# Exploring a minibinder interface with a DUF3168 protein

The surface this binder covers is a patchwork of strands, loops and two helical segments, where charged and polar side chains lie beside nonpolar ones. It belongs to a DUF3168 domain-containing protein from the Bacteroidota/Chlorobiota group, and the binder is a helical miniprotein of 83 residues.

Target sequence: MKLNSIEANAHYDMAHGMPAILEKDNDGSSIYRFNIEPEMGIPDGQEQEVQVGWKCCEIRTFNKPNKANLKKVIIRSVLDETAEFDLVNSYNKHVLGVAPDDKAVAEYKEYLQFTEDLDVLLVNTLSN

Starting binder sequence: QSFANLVSAKGLTAYMMILQKAAEEGINAYLVYLQIKNRIMSKAGNANEEQTKKLEAFLKELEAKAKELQKQAEEKKKKKKKQ

A model of the two together, with the target as the first chain:
Amino acid sequence: MKLNSIEANAHYDMAHGMPAILEKDNDGSSIYRFNIEPEMGIPDGQEQEVQVGWKCCEIRTFNKPNKANLKKVIIRSVLDETAEFDLVNSYNKHVLGVAPDDKAVAEYKEYLQFTEDLDVLLVNTLSN
Amino acid sequence: QSFANLVSAKGLTAYMMILQKAAEEGINAYLVYLQIKNRIMSKAGNANEEQTKKLEAFLKELEAKAKELQKQAEEKKKKKKKQ
Repeated sequence: MKLNSIEANAHYDMAHGMPAILEKDNDGSSIYRFNIEPEMGIPDGQEQEVQVGWKCCEIRTFNKPNKANLKKVIIRSVLDETAEFDLVNSYNKHVLGVAPDDKAVAEYKEYLQFTEDLDVLLVNTLSN
Repeated sequence: QSFANLVSAKGLTAYMMILQKAAEEGINAYLVYLQIKNRIMSKAGNANEEQTKKLEAFLKELEAKAKELQKQAEEKKKKKKKQ
């Protein structure tokens, strides 16, 4: 799993404009957006690509939209608690010689890198 | 989105707007550029030599914009300190 490879789940047309990184919704929840990028298309009867909107990864929380809470929601969107626990357990079994498995090391390293990249993202976008 | 769509002139303009919006909100535009670069590079897996040259030119222009925005942000901080 890689932070920069998460597929967009939200789309906004040109009339809406570029979505905000952090938004408070009318129901009291907060919406956090990352991987914001243009959505491009070729209109009917044209050959040149134009921007038709924006797309992004979007998560919602009813908790305080701080780094810790947003990190939790984003991790749960790609990995459930059981799968996360299994990554750590498989790594520990390898290190302790109970069940050596080089794949477990690689998968756990990828998970740790994902969490580090997520920390950097949240620090940058929320420090303001 | 195809690779040609990613590195189009209109795509460049849209990514410039992302950098500009980030800078206006006080976000480090160079870090945003690096995130954009990494995401675009992940999509460019089988680029040929011509496509690679276009991608490099595209990213060079984005990097220049991000550096300009960061320079402006630092100059703004200097001006605020003198007040």

All structures here are predicted, and every verdict on binding is computed from them rather than measured. Each step makes one or more replacements in the parent sequence, meaning the best binder so far, and is judged against that parent.

## Step 1: K10P

Binder Lys10, in helix 2, only grazes target Met40, Gln48, Glu49 and Val50. What happens when it becomes proline?

Prediction: The modelled interface improves, and K10P joins the parent sequence. Pro10 brushes only target Met40, and binder Gln1 loses its hydrogen bond to the backbone of target Pro38. These contacts do not explain the gain, though proline may usefully restrict the local backbone.

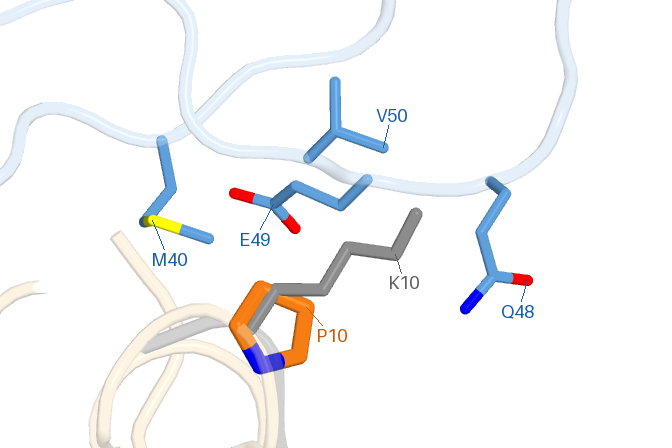
K10P beside target Met40, Gln48, Glu49 and Val50, with the old side chain gray, the new one orange and target residues blue. Each close-up shows one of several predicted models, with close polar atoms joined by dashes; some don't hold up in repeat predictions, and the text doesn't count them.

## Step 2: R39S

Binder Arg39, in helix 3, hydrogen-bonds to the target backbone at Asn4 and Ile6, rests against Asn4, Asn35 and Glu37, and forms a salt bridge with Glu37. How does serine compare?

Prediction: The modelled interaction gets much weaker, so Arg39 stays. The variant cannot be placed reliably on the target. A short, neutral serine probably cannot span arginine's network of partners.

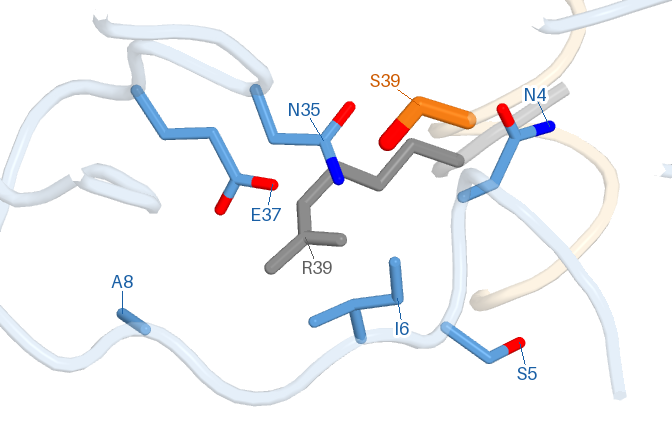
R39S with target Asn4, Ile6, Asn35 and Glu37.

## Step 3: Y15V

In helix 2, binder Tyr15 lies against target Glu37 and Pro38. What does valine do here?

Prediction: The modelled interface deteriorates sharply, and the parent keeps Tyr15. No trustworthy arrangement of the complex emerges. Valine may be too short to cover this strand, and its branched shape is also less suited to a helix.

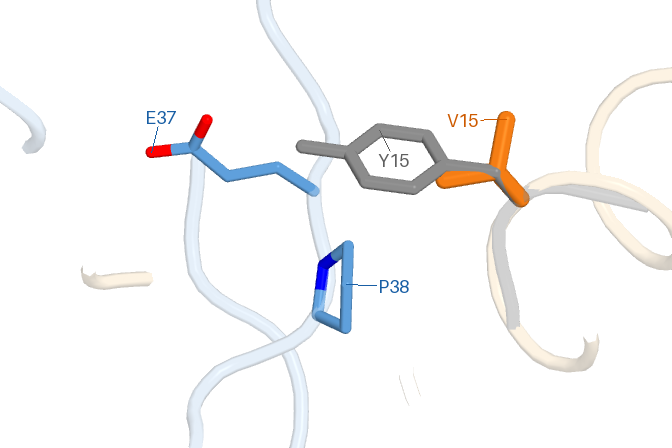
Y15V laid onto the earlier design's pose, beside target Glu37 and Pro38.

## Step 4: L31A

Binder Leu31, in helix 3, sits against target Asn124. What follows from trimming it to alanine?

Prediction: The modelled interaction is about the same, and the parent stands. Ala31 still meets target Asn124, suggesting that leucine's extra carbons add little. Elsewhere, binder Gln1 gains contact with target Met40, binder Asn28 loses its hydrogen bond to target Asn124, and binder Arg39 loses its bond to target Ile6 and its packing against Glu37.

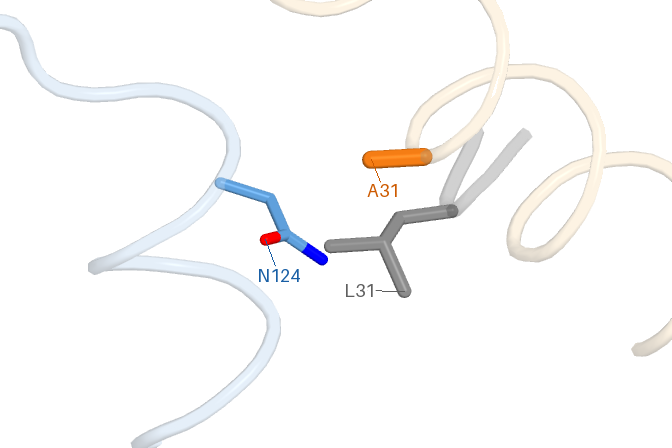
L31A next to target Asn124.

## Step 5: L31F

What if the same binder Leu31, with target Asn124 as its packing partner, becomes phenylalanine?

Prediction: The modelled interaction gets much stronger, and L31F is carried forward. Phe31 reaches target Val120 and Leu121 as well as Asn124. Its ring probably buries nonpolar surface on this target helix, outweighing the loss of the hydrogen bond from the backbone of binder Asn28 to target Asn124.

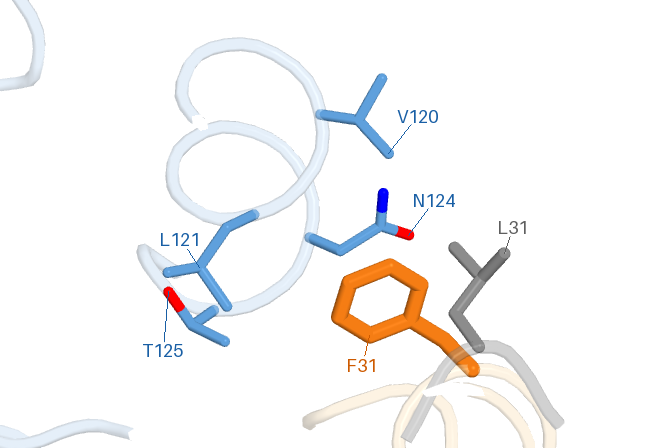
L31F with target Val120, Leu121, Asn124 and Thr125.

## Step 6: Y15L and I27S

Binder Tyr15 covers target Glu37 and Pro38, while Ile27, in a binder loop, contacts target Ile21 and Thr125. How do leucine at 15 and serine at 27 fare together?

Prediction: The modelled interface deteriorates, and neither replacement is kept. Leu15 holds only target Pro38. Ser27 leaves target Ile21 but stays against Thr125 and hydrogen-bonds to its backbone. Binder Met17 gains contact with target Met18, and binder Glu25 with target Ala20 and Ile21. Lost packing may outweigh these additions, but the two replacements cannot be judged separately.

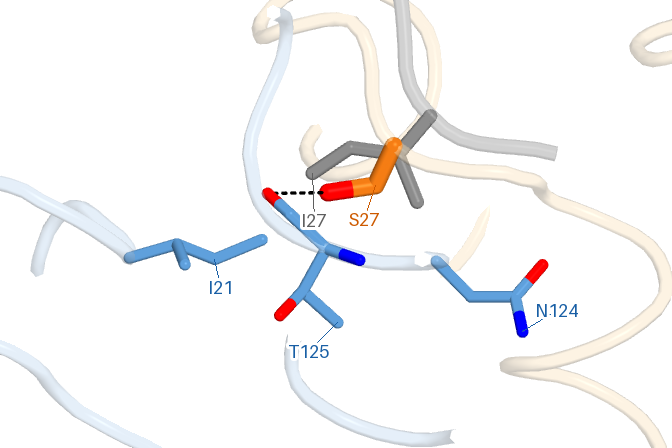
I27S near target Ile21, Asn124 and Thr125.

## Step 7: E25Q

Binder Glu25, in helix 2, has only marginal contact with target Ile21 and Ser127. Does swapping it for neutral glutamine matter?

Prediction: The modelled interface is essentially unchanged, so Glu25 remains. Gln25 just skims target Ile21, and the charge at this peripheral position seems to count for little.

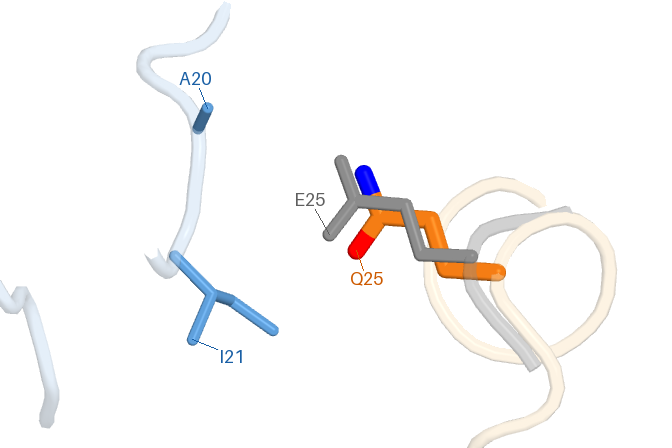
E25Q beside target Ala20 and Ile21.

## Step 8: G11A and M17E

In binder helix 2, Gly11 scarcely reaches target Met40, and Met17 leans on target Trp54. What comes of alanine at 11 with glutamate at 17?

Prediction: The modelled interaction gets stronger, and both replacements enter the parent sequence. Ala11 settles against target Met40, while Glu17 only brushes target Met18 and Trp54. Alanine's added methyl group and its preference for helices offer a plausible reason, but neither replacement is tested alone.

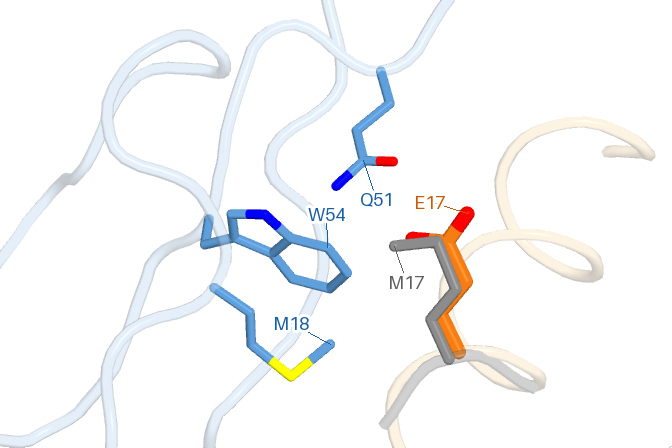
M17E with target Met18, Gln51 and Trp54.

## Step 9: S42D

Binder Ser42, in helix 3, lightly touches target Ser5. What is the effect of a negatively charged aspartate?

Prediction: Little changes in the modelled interaction, and Ser42 is retained. Asp42 grazes target Asn4 and Ser5, probably too loosely for its charge to matter.

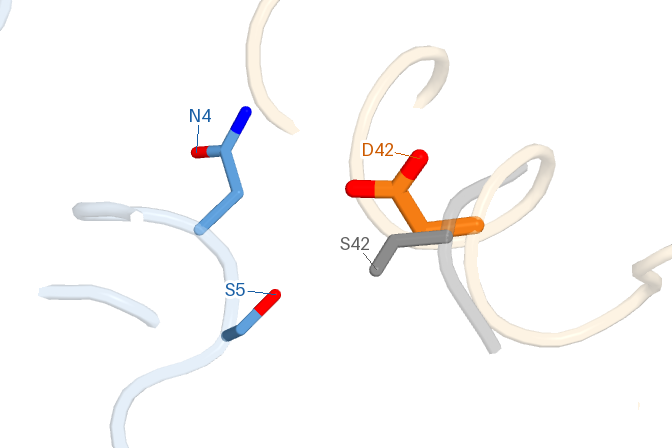
S42D near target Asn4 and Ser5.

## Step 10: K43I

Binder Lys43, in helix 3, forms a salt bridge with target Glu37 but also lies near the positive charge of target Lys55. How does uncharged isoleucine do?

Prediction: The modelled interaction gets weaker, so the parent keeps Lys43. Ile43 finds no consistent partner, and binder Arg39 no longer packs against target Asn4. The salt bridge appears to be worth more than relief from the nearby like charge.

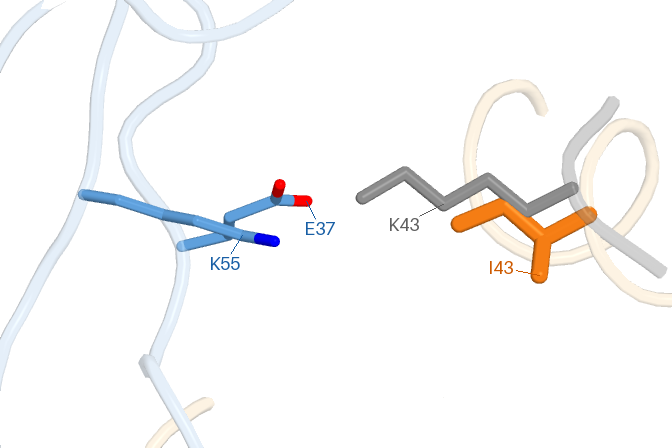
K43I with target Glu37 and Lys55.

## Step 11: R39Q

Binder Arg39 now hydrogen-bonds to the backbone of target Asn4, lies against Asn4 and Asn35, and pairs with the charge of Glu37. What does glutamine, polar but neutral, make of this site?

Prediction: The modelled interface deteriorates greatly, and the replacement is dropped. Gln39 hardly reaches those target residues, and binder Tyr15 loses contact with target Glu37. Hydrogen-bonding ability alone seems insufficient without arginine's length and charge.

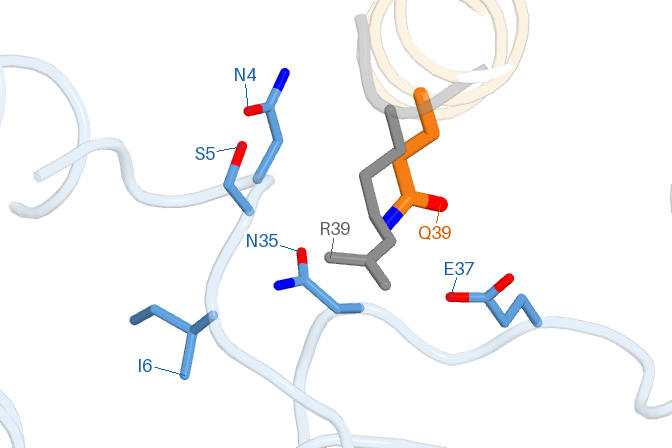
R39Q among target Asn4, Ser5, Ile6, Asn35 and Glu37.

## Step 12: N38L

Binder Asn38, in helix 3, rests on target Asn4 and hydrogen-bonds to it through its own backbone. What changes with nonpolar leucine?

Prediction: The modelled interaction holds roughly level, leaving the parent as it is. Leu38 only skims target Asn4, which suggests that the original contacts contribute little.

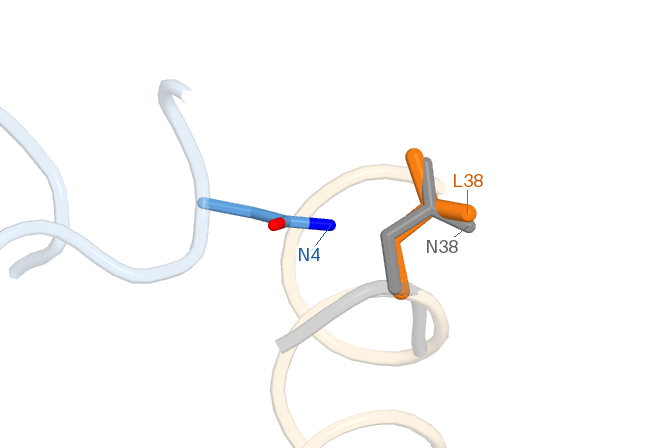
N38L beside target Asn4.

## Step 13: F31E

Binder Phe31 lies across target Val120, Leu121 and Asn124. How does the interface respond to glutamate?

Prediction: With Glu31 the modelled interaction gets weaker, so Phe31 stays. Of those target contacts, only Asn124 survives. A carboxylate is probably a poor match for the nonpolar valine and leucine.

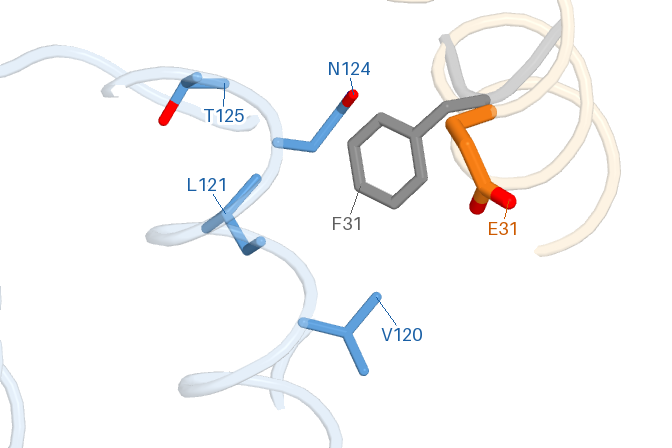
F31E with target Val120, Leu121, Asn124 and Thr125.

## Step 14: R39T

Binder Arg39 links target Asn4, Asn35 and Glu37. What happens with threonine, a small, branched residue bearing a hydroxyl?

Prediction: The result is a far weaker modelled interaction, and Arg39 is retained. Thr39 makes only faint contact with target Asn4 and Glu37, and binder Tyr15 again comes away from target Glu37. Missing reach and charge are the likely causes.

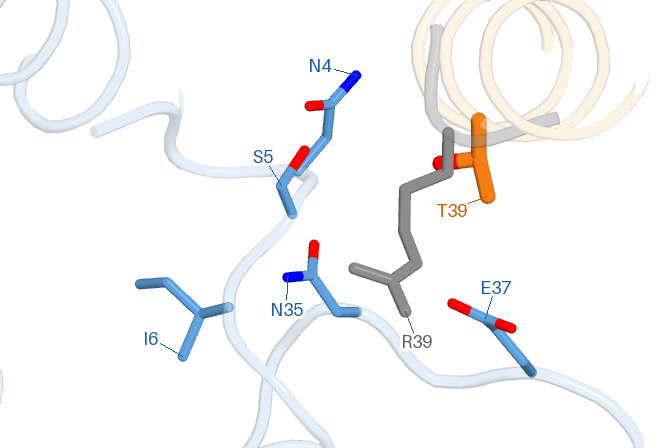
R39T among target Asn4, Ser5, Ile6, Asn35 and Glu37.

## Step 15: R39Y

What if a large aromatic residue, tyrosine, takes the place of binder Arg39 among target Asn4, Asn35 and Glu37?

Prediction: The modelled interface deteriorates severely, and the parent stands. The binder's placement is too uncertain for contacts to be read. Bulk apparently cannot substitute for a flexible side chain with a positive tip.

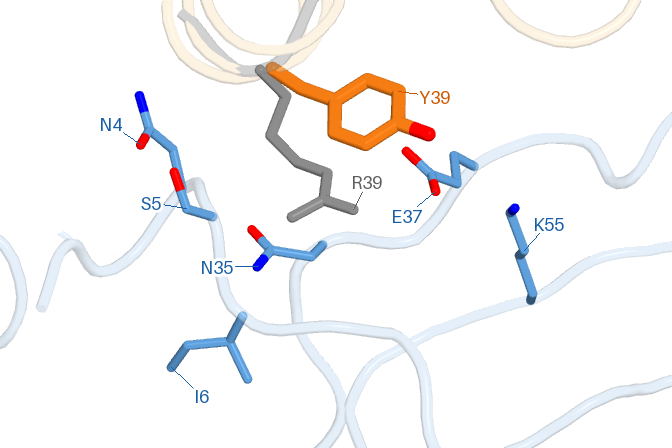
R39Y laid onto the earlier design's pose, near target Asn4, Asn35, Glu37 and Lys55.

## Step 16: N38S

Binder Asn38 meets target Asn4 through packing and a backbone hydrogen bond. How does the smaller serine compare?

Prediction: The modelled interface stays much as it is, and serine is not adopted. Ser38 also hydrogen-bonds to target Asn4, perhaps trading one minor contact for another.

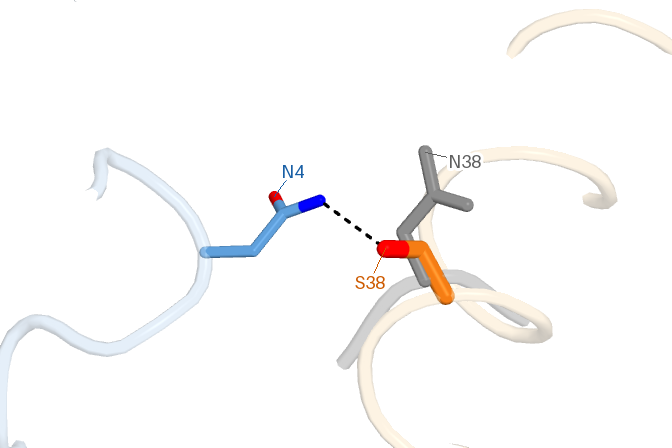
N38S next to target Asn4.

## Step 17: N38G

Glycine removes the side chain of binder Asn38 altogether. What does that do at its contact with target Asn4?

Prediction: There is no clear change in the modelled interaction, and Asn38 remains. Gly38 makes only glancing contact with target Asn4. Together with leucine and serine, this points to a tolerant position.

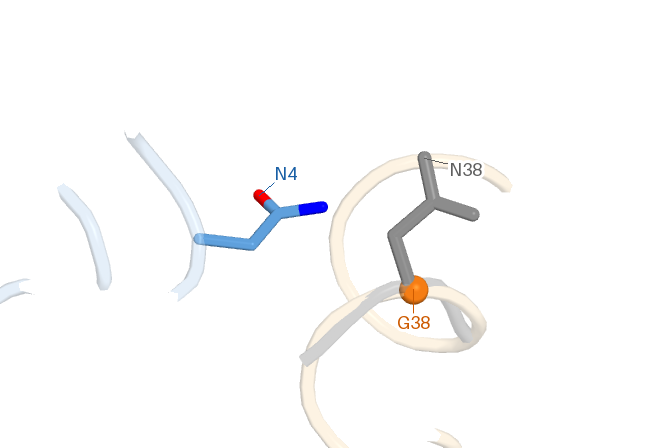
N38G with target Asn4.

## Step 18: F31S

The ring of binder Phe31 contacts target Val120, Leu121 and Asn124. What results from a small, polar serine here?

Prediction: The modelled interface deteriorates, so the parent keeps Phe31. Ser31 packs only against target Asn124, and binder Arg39 loses its packing against target Asn4. As with glutamate, leaving the nonpolar pair uncovered is the probable cost.

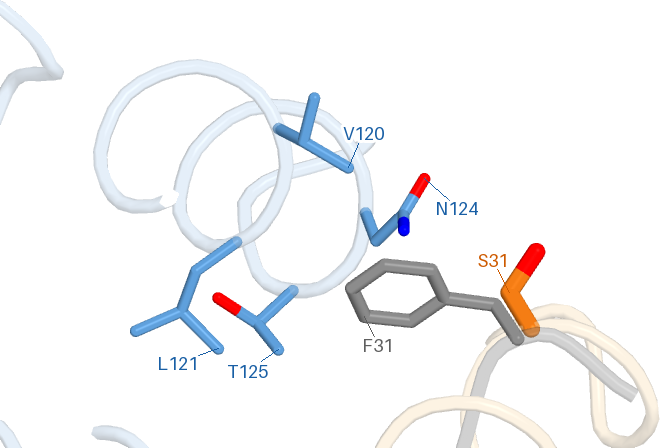
F31S beside target Val120, Leu121, Asn124 and Thr125.

## Step 19: E17R

Binder Glu17 sits at the fringe of target Met18 and Trp54. What does reversing its charge with arginine do?

Prediction: The modelled interaction is about as strong as before, and Glu17 stays. Arg17 lies against target Trp54, as methionine does in the starting binder. Neither that contact nor the sign of the charge seems decisive.

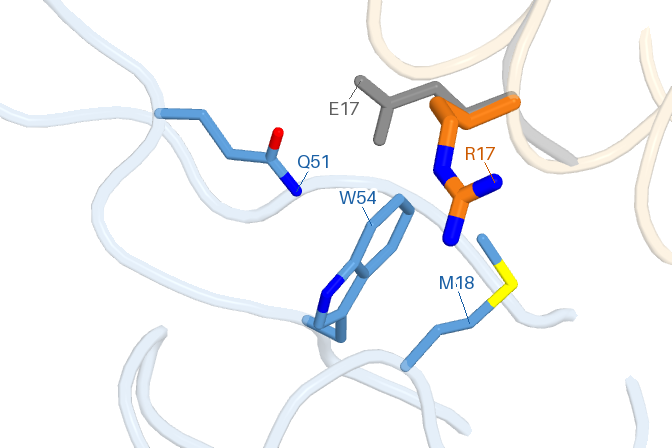
E17R with target Met18, Gln51 and Trp54.

## The resulting design

The best design carries K10P, G11A, M17E and L31F. Its modelled interaction is much stronger than that of the starting binder, and its interface is predicted with confidence.

Final binder sequence: QSFANLVSAPALTAYMEILQKAAEEGINAYFVYLQIKNRIMSKAGNANEEQTKKLEAFLKELEAKAKELQKQAEEKKKKKKKQ

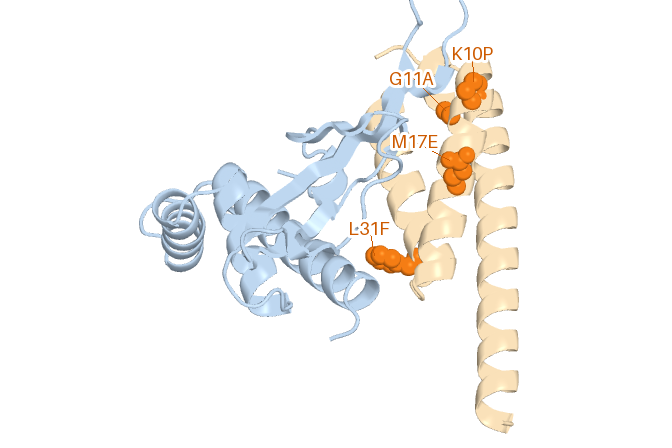
The whole final complex, with the target pale blue, the binder pale orange and the side chains that differ from the start as orange spheres.

## What this target wants from a binder

The predictions favor long, positive side chains facing target Glu37. Binder Arg39 forms a salt bridge there while also reaching target Asn4 and Asn35, and serine, glutamine, threonine and tyrosine all fall far short of it. Binder Lys43 pairs with the same glutamate and is preferred to isoleucine despite the nearby target Lys55.

They also favor aromatic rings at two sites. Binder Phe31 covers target Val120 and Leu121, which none of the other residues tried there achieves. Binder Tyr15 lies over target Glu37 and Pro38, where valine fares far worse, while leucine is tested only in a pair. Around Tyr15, binder Ala14 and Ile18 give nonpolar contact with target Trp54, binder Lys21 meets target Met18, and binder Asn5 hydrogen-bonds to target Glu49, although no step tests these positions.

Proline is favored at binder position 10, as is the combination of Ala11 and Glu17. Positions 25, 38 and 42 tolerate the replacements tried, and position 17 accepts either charge. The changes to avoid, according to the predictions, are removing the positive charge at 39 or 43, shrinking Tyr15, and putting a small or acidic residue in place of Phe31.